# Mutants of a minibinder against the RelE toxin

The target was the mRNA-degrading endonuclease RelE from Pseudonocardiaceae.

Target sequence: MYDITTDGEVEAQIDALPAELLPYLAQLFDVLELVPWNSDPYNEALPGGIMRKLLFGPTGRTAEAIFLIVEDQQRVDILRITWIHGTVNFPV

Starting binder sequence: SREAEEALNRRNALHIGLLRRVVKAVRAATPGEEPAVEETFVAGMEYALAPLNPRQRRDFLDRFERASPGLPPAVLRAVRRFRAQ

In silico complex, binder last:
Amino acid sequence: MYDITTDGEVEAQIDALPAELLPYLAQLFDVLELVPWNSDPYNEALPGGIMRKLLFGPTGRTAEAIFLIVEDQQRVDILRITWIHGTVNFPV
Amino acid sequence: SREAEEALNRRNALHIGLLRRVVKAVRAATPGEEPAVEETFVAGMEYALAPLNPRQRRDFLDRFERASPGLPPAVLRAVRRFRAQ
């Protein structure tokens, strides 16, 4: 089981999310605690890279978490959380 | 084990922190927004409690309430319902 870490910048990014996304972030944290490698590589040229990404949120309100897997310490460091508005909506 | 118990405590702290952010949104909600934000709280609490045994659920709810003085009436009603389950 992996420990999830955040810092003040990431916590501010979480504060900026719509409240609707917060239960989905809780689900993401549980995934990261159990199976953090069940994720996408941040750099597709490095599929085994320790910098990872996952999308979360309902259809039409997608956010992205970027994180680092520190395997030898059983820790996942959240690096960035970003609301990706417009990825499922047409921009006008 | 002690390691497992410590991991659970850290997981619960993360979930409580997220739920407190949802409570902040409940407090700020307009009348039109209240039902959706309140349902978000209920869904988030249901998810947080789902893997917990009865003792762990009580401890989680106790810790959540201690961390969150002055809860809105709708949130207090939801917490009472979860305690009764």
């Amino acid at each position: 089981m992996y420990d999830i870490t955040t810092d003040g910048e990431v916590e501010a990014q979480i504060d900026a999310l719509p409240a609707e996304l917060l239960p989905y972030l809780a689900q993401l944290f549980d995934v990261l605690e159990l199976v953090p490698w069940n994720s996408d590589p941040y750099n597709e040229a490095l599929p085994g890279g320790i910098m990872r990404k996952l999308l979360f949120g309902p259809t039409g309100r997608t956010a992205e978490a970027i994180f680092l897997i520190v395997e030898d310490q059983q820790r996942v460091d959240i690096l960035r959380i970003t609301w990706i508005h417009g990825t499922v909506n047409f921009p006008v | 084990s002690r390691e497992a118990e410590e991991a659970l405590n850290r997981r619960n702290a993360l979930h409580i922190g997220l739920l407190r952010r949802v409570v902040k949104a409940v407090r700020a909600a307009t009348p039109g927004e209240e039902p959706a934000v309140e349902e978000t709280f209920v869904a988030g609490m249901e998810y947080a409690l789902a893997p917990l045994n009865p003792r762990q659920r009580r401890d989680f709810l106790d810790r959540f309430e201690r961390a969150s003085p002055g809860l809105p009436p709708a949130v207090l009603r939801a917490v009472r319902r979860f305690r009764a389950q």

All structures and binding outcomes here were predicted by computation rather than measured.

1. Of the starting design, our first incumbent, and its Y47V mutant, the better predicted binder by far was the incumbent. On binder helix 2, Y47 had lain against target A26, Q27 and D30 and hydrogen-bonded to D30. The mutant docked differently, with its valine against target Y42 and N43. Losing the ring and its hydroxyl may have loosened the original arrangement in this particular sequence.

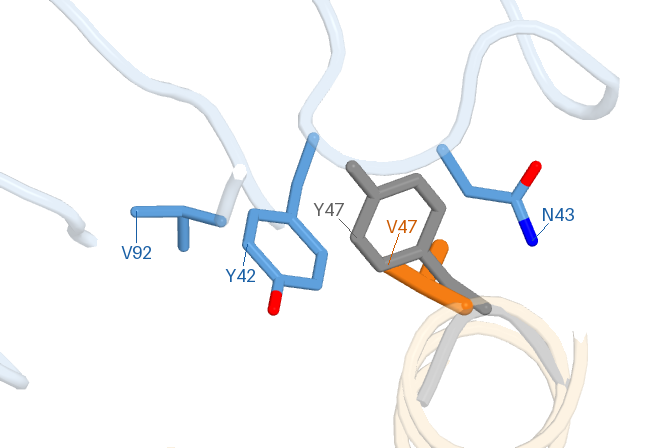
Y47V near target Y42, N43 and V92, with the old binder laid onto the new pose, the old side chain in gray, the new one in orange and target residues in blue. Dashes in these pictures mark polar contacts in a single prediction; the text goes by what most predictions agree on, which may be fewer bonds.

2. R21M was worth a look, because it severely impaired predicted binding. From binder helix 1, R21 had rested on target I14 and formed a salt bridge with D15, whereas the mutant could not be placed with confidence. Methionine offers a long nonpolar chain but no charge, which suggested that the salt bridge mattered.

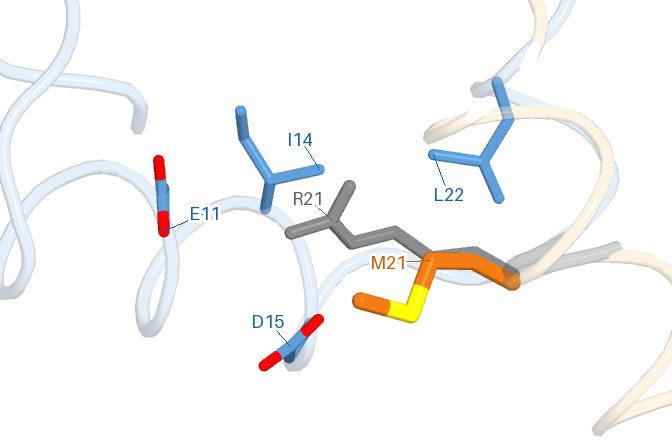
R21M laid onto the earlier design's pose, with target E11, I14, D15 and L22.

3. Swapping in R21I left a much weaker predicted binder, again without a reliable docking. Isoleucine might seem a natural partner for target I14, but it is short and cannot pair with D15. Taken with the methionine, it implied that hydrophobic contact alone was not enough here.

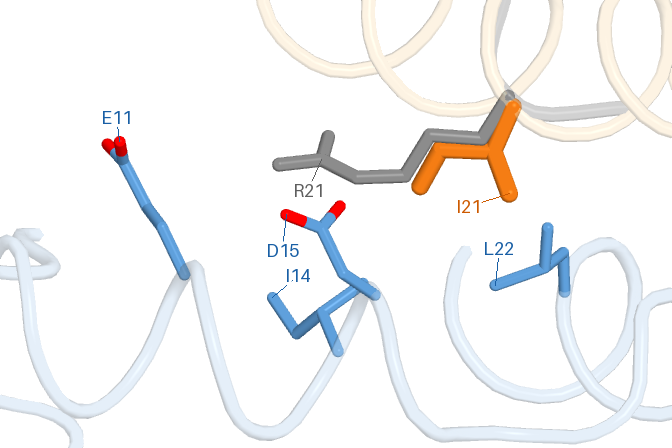
R21I overlaid on the earlier design's pose, with target E11, I14, D15 and L22.

4. The predicted effect of R10K/L14K/H15I was far weaker binding. In the incumbent's helix 1, R10 paired with target D3, L14 covered target I4 and F29, and H15 met target A26 and hydrogen-bonded to D30. No convincing complex emerged for the mutant. A charge on a hydrophobic patch and a lost hydrogen bond were both plausible costs, but their effects could not be separated.

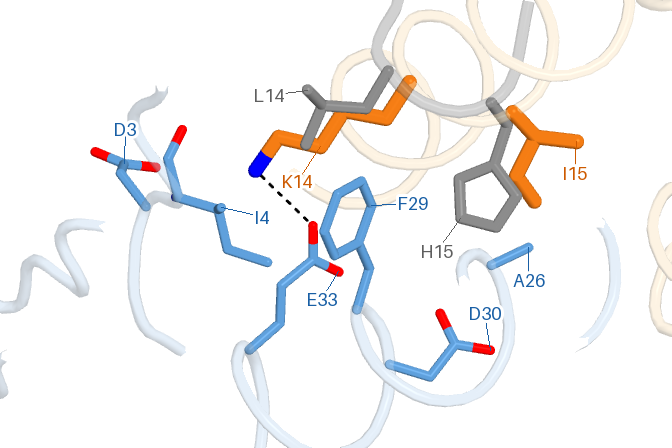
The L14K/H15I mutations, with target D3, I4, A26, F29, D30 and E33.

5. There was reason to expect that R11E/H15G/G44L made binding much weaker. Binder R11 had formed a salt bridge with target D30 and leaned on E33, binder H15 had also engaged D30, and G44 on helix 2 had just grazed target P23. The mutant's placement was uncertain. Charge reversal, a helix-loosening glycine and added bulk near P23 could each have contributed.

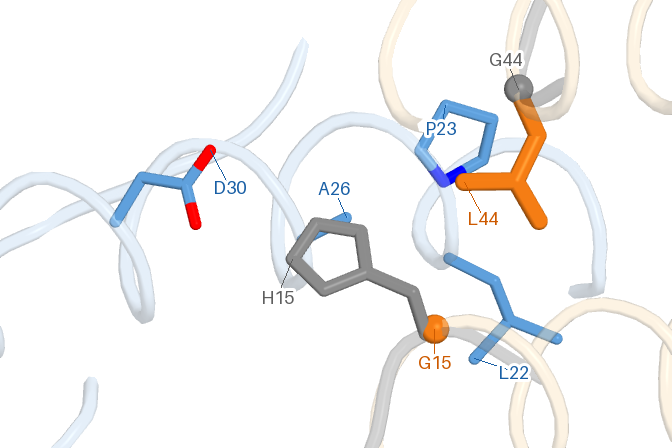
The H15G/G44L mutations laid onto the earlier design's pose, with target L22, P23, A26 and D30.

6. Between the incumbent and the R11Y mutant, the prediction strongly favored the incumbent. Tyrosine cannot reproduce the arginine's salt bridge to target D30, and the mutant found no well-defined position. With target E33 also alongside, this acidic spot seemed to need positive charge more than bulk.

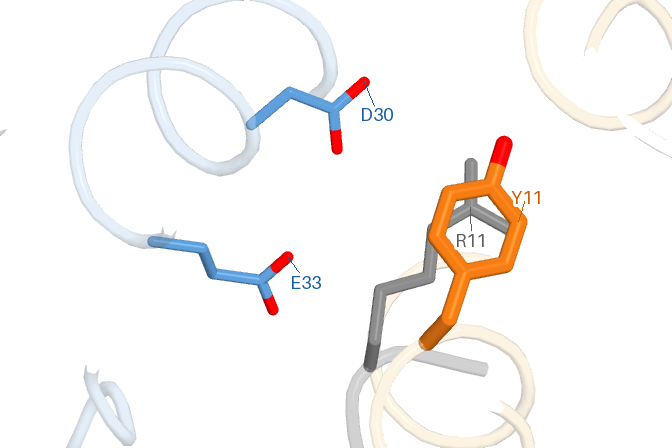
R11Y beside target D30 and E33.

7. R11E on its own deserved a look, because it sharply reduced predicted binding. The binder adopted another pose, in which the glutamate made no consistent contact with the target. Repulsion from target D30 and E33 was the natural inference. The charge reversal was thus enough for a large loss without its two companions in mutant 5, though that did not clear them.

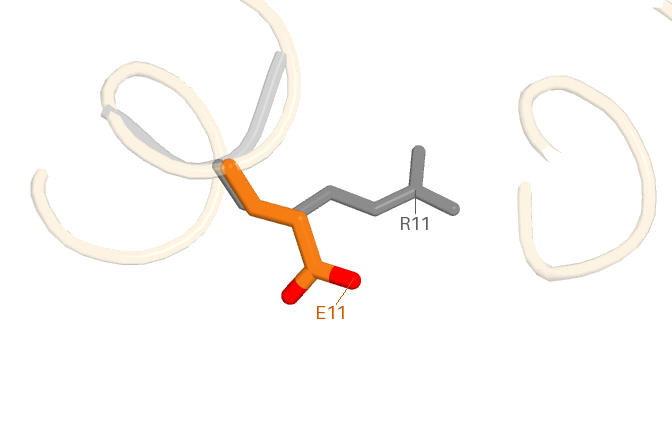
R11E with the old binder laid onto the new pose and no target residue near enough to draw.

8. Putting in R10K alone gave a stronger predicted binder, which became the incumbent. The lysine kept the salt bridge to target D3 and also packed against that residue, so the slimmer cation may have fitted more closely. This pointed to L14K, H15I or both as the probable trouble in mutant 4.

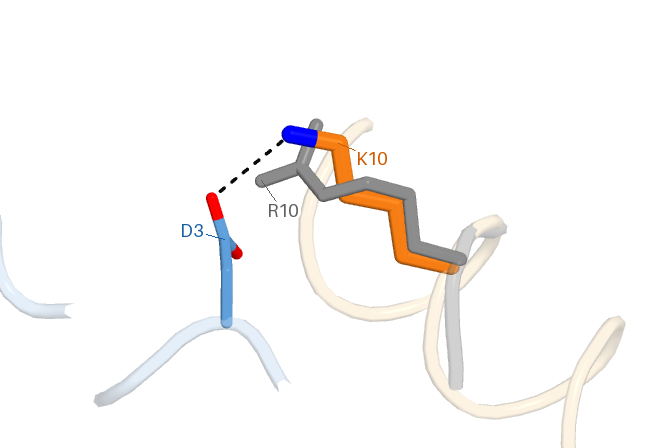
R10K beside target D3.

9. The predicted effect of Y47L was stronger binding, and it joined K10 in the incumbent. The leucine gave up the tyrosine's contacts with target A26, Q27 and D30, hydrogen bond included, and settled against target P23. That hydrogen bond was evidently dispensable. Leucine suits a helix and is a good nonpolar partner for a proline ring, which may have accounted for the gain.

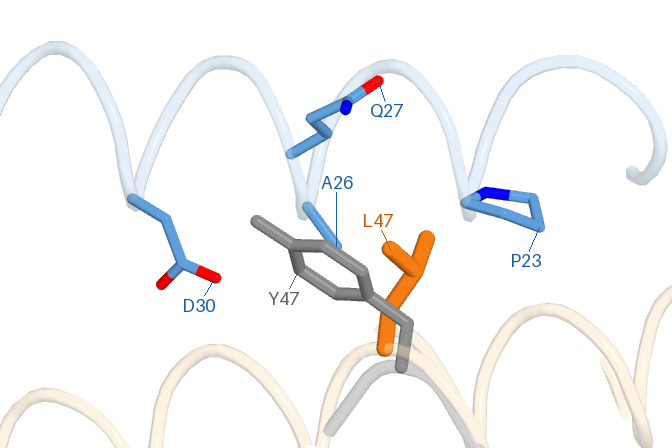
Y47L with target P23, A26, Q27 and D30.

10. There were grounds to expect that K10R/L47V/A48S strengthened binding, and all three mutations were carried forward. Binder R10 retained the salt bridge to target D3 without the lysine's extra packing. Position 47 moved from target P23 to A26 and Q27, while binder A43 took up contact with P23. Neither alanine nor serine at position 48 of helix 2 touched the target consistently. Yet the new incumbent differed from the poorly performing mutant 1 only by A48S, so the serine made the difference when valine occupied position 47. The contacts did not explain how.

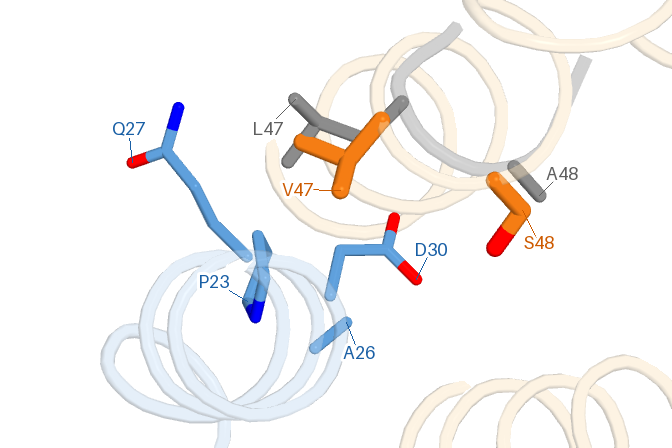
The L47V/A48S mutations, with target P23, A26, Q27 and D30.

11. Of the incumbent and the V22N mutant, neither was clearly the better predicted binder, so the valine stayed. The asparagine, on helix 1, lay against target L22 as the valine had, and binder T40 gained a contact with target E20. Tolerance of a polar residue of similar size suggested that hydrophobicity counted for little at this position.

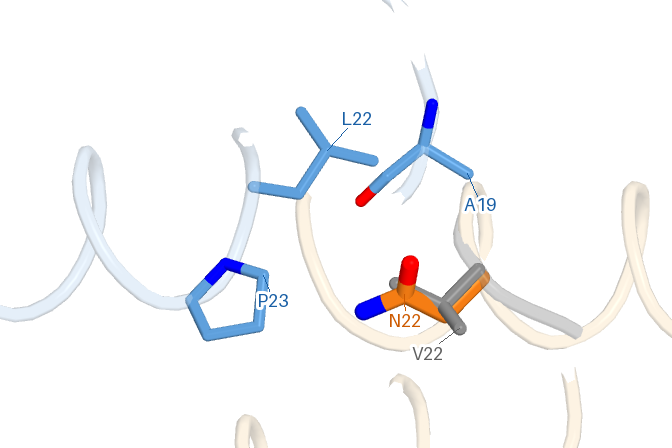
V22N with target A19, L22 and P23.

12. L18R merited attention, because it greatly weakened predicted binding. On binder helix 1, L18 had nestled against target L25, A26 and F29, and with arginine there the model gave no trustworthy complex. Those nonpolar side chains offer nothing to compensate a buried charge, which was the likely problem.

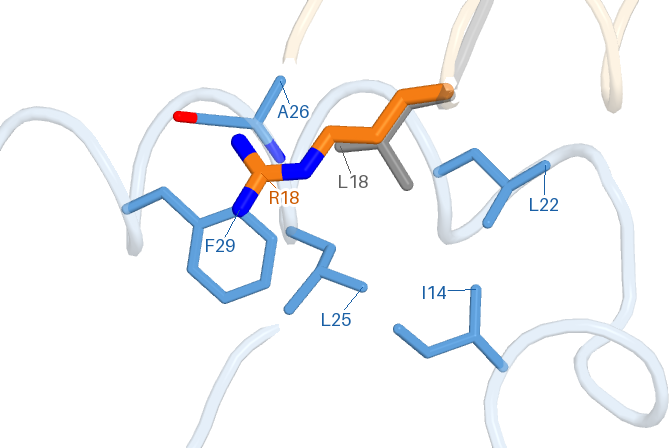
L18R laid onto the earlier design's pose, with target I14, L22, L25, A26 and F29.

13. Swapping in V22A left predicted binding about as good as before, and the incumbent stood. The alanine only brushed target L22, while binder T40 picked up target A19. Either the valine's packing contributed little or the new contact made up for it.

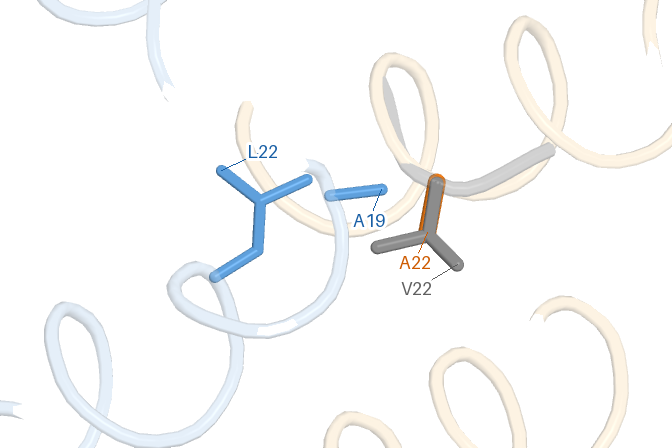
V22A beside target A19 and L22.

14. The predicted effect of H15R was much weaker binding. The histidine had fitted against target A26 while hydrogen-bonding to D30, and the mutant had no dependable binding mode. Arginine could in principle pair with that aspartate, but it may have been too long for the space, or too close to binder R11, which already served D30.

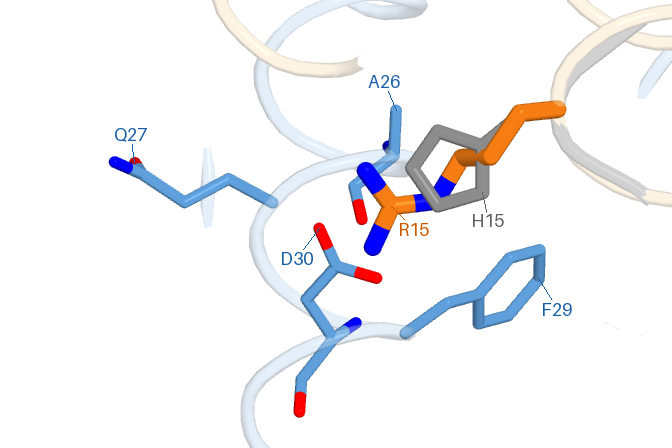
H15R overlaid on the earlier design's pose, with target A26, Q27, F29 and D30.

15. There was reason to expect that G44R made binding far weaker. The glycine had made only glancing contact with target P23, and the mutant could not be docked confidently. Having no side chain here probably let helix 2 approach the target closely. That reading also fitted G44L in mutant 5, although leucine was never tested alone.

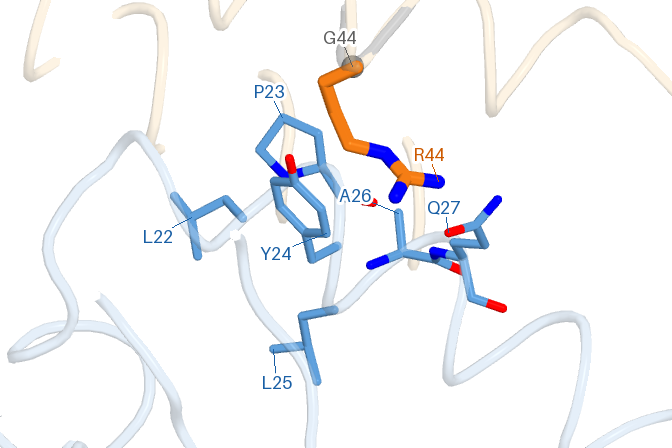
G44R laid onto the earlier design's pose, with target L22, P23, Y24, L25, A26 and Q27.

16. Between the incumbent and the V22Y mutant, the better predicted binder was the incumbent, by a wide margin. The tyrosine reached target A19 and P23 as well as the valine's partner L22, so lost contact at this position did not explain the result. Since alanine and asparagine were tolerated, the ring may have been too large to let the rest of the interface seat properly.

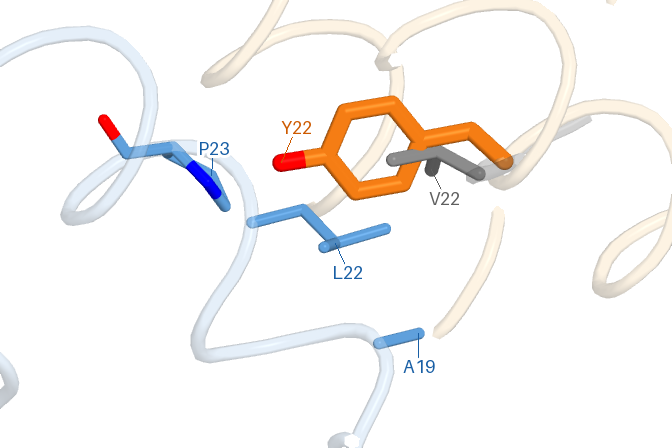
V22Y with target A19, L22 and P23.

The best design overall was mutant 10, which differed from the start by Y47V/A48S, position 10 having returned to arginine. It was predicted to bind far better than the starting design, and its interface was modelled with confidence.

Final binder sequence: SREAEEALNRRNALHIGLLRRVVKAVRAATPGEEPAVEETFVAGMEVSLAPLNPRQRRDFLDRFERASPGLPPAVLRAVRRFRAQ

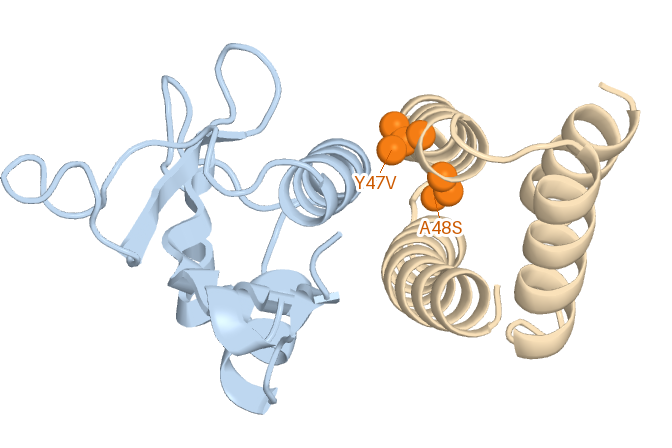
The whole final complex, with the target in pale blue, the binder in pale orange and the side chains changed by Y47V/A48S as orange spheres.

The predictions favored a binder whose helix 1 presented a hydrophobic center flanked by positive charges. Binder L14 covered target I4 and F29, and binder L18 covered target L25, A26 and F29. Around them, binder R10, R11 and R21 formed salt bridges with target D3, D30 and D15, respectively. Position 10 accepted either cation, with lysine ahead in the one direct comparison. Binder H15 combined packing against target A26 with a hydrogen bond to D30, and arginine was no substitute.

On helix 2, the favored arrangement put the small residues T40, A43 and G44 around target P23. Position 47 did well with leucine, or with valine when S48 accompanied it, while position 22 back on helix 1 accepted small side chains whether polar or not. The predictions argued against removing the positive charge at binder positions 11 or 21, introducing charge at 18 and possibly 14, or placing a bulky side chain at 22 or 44.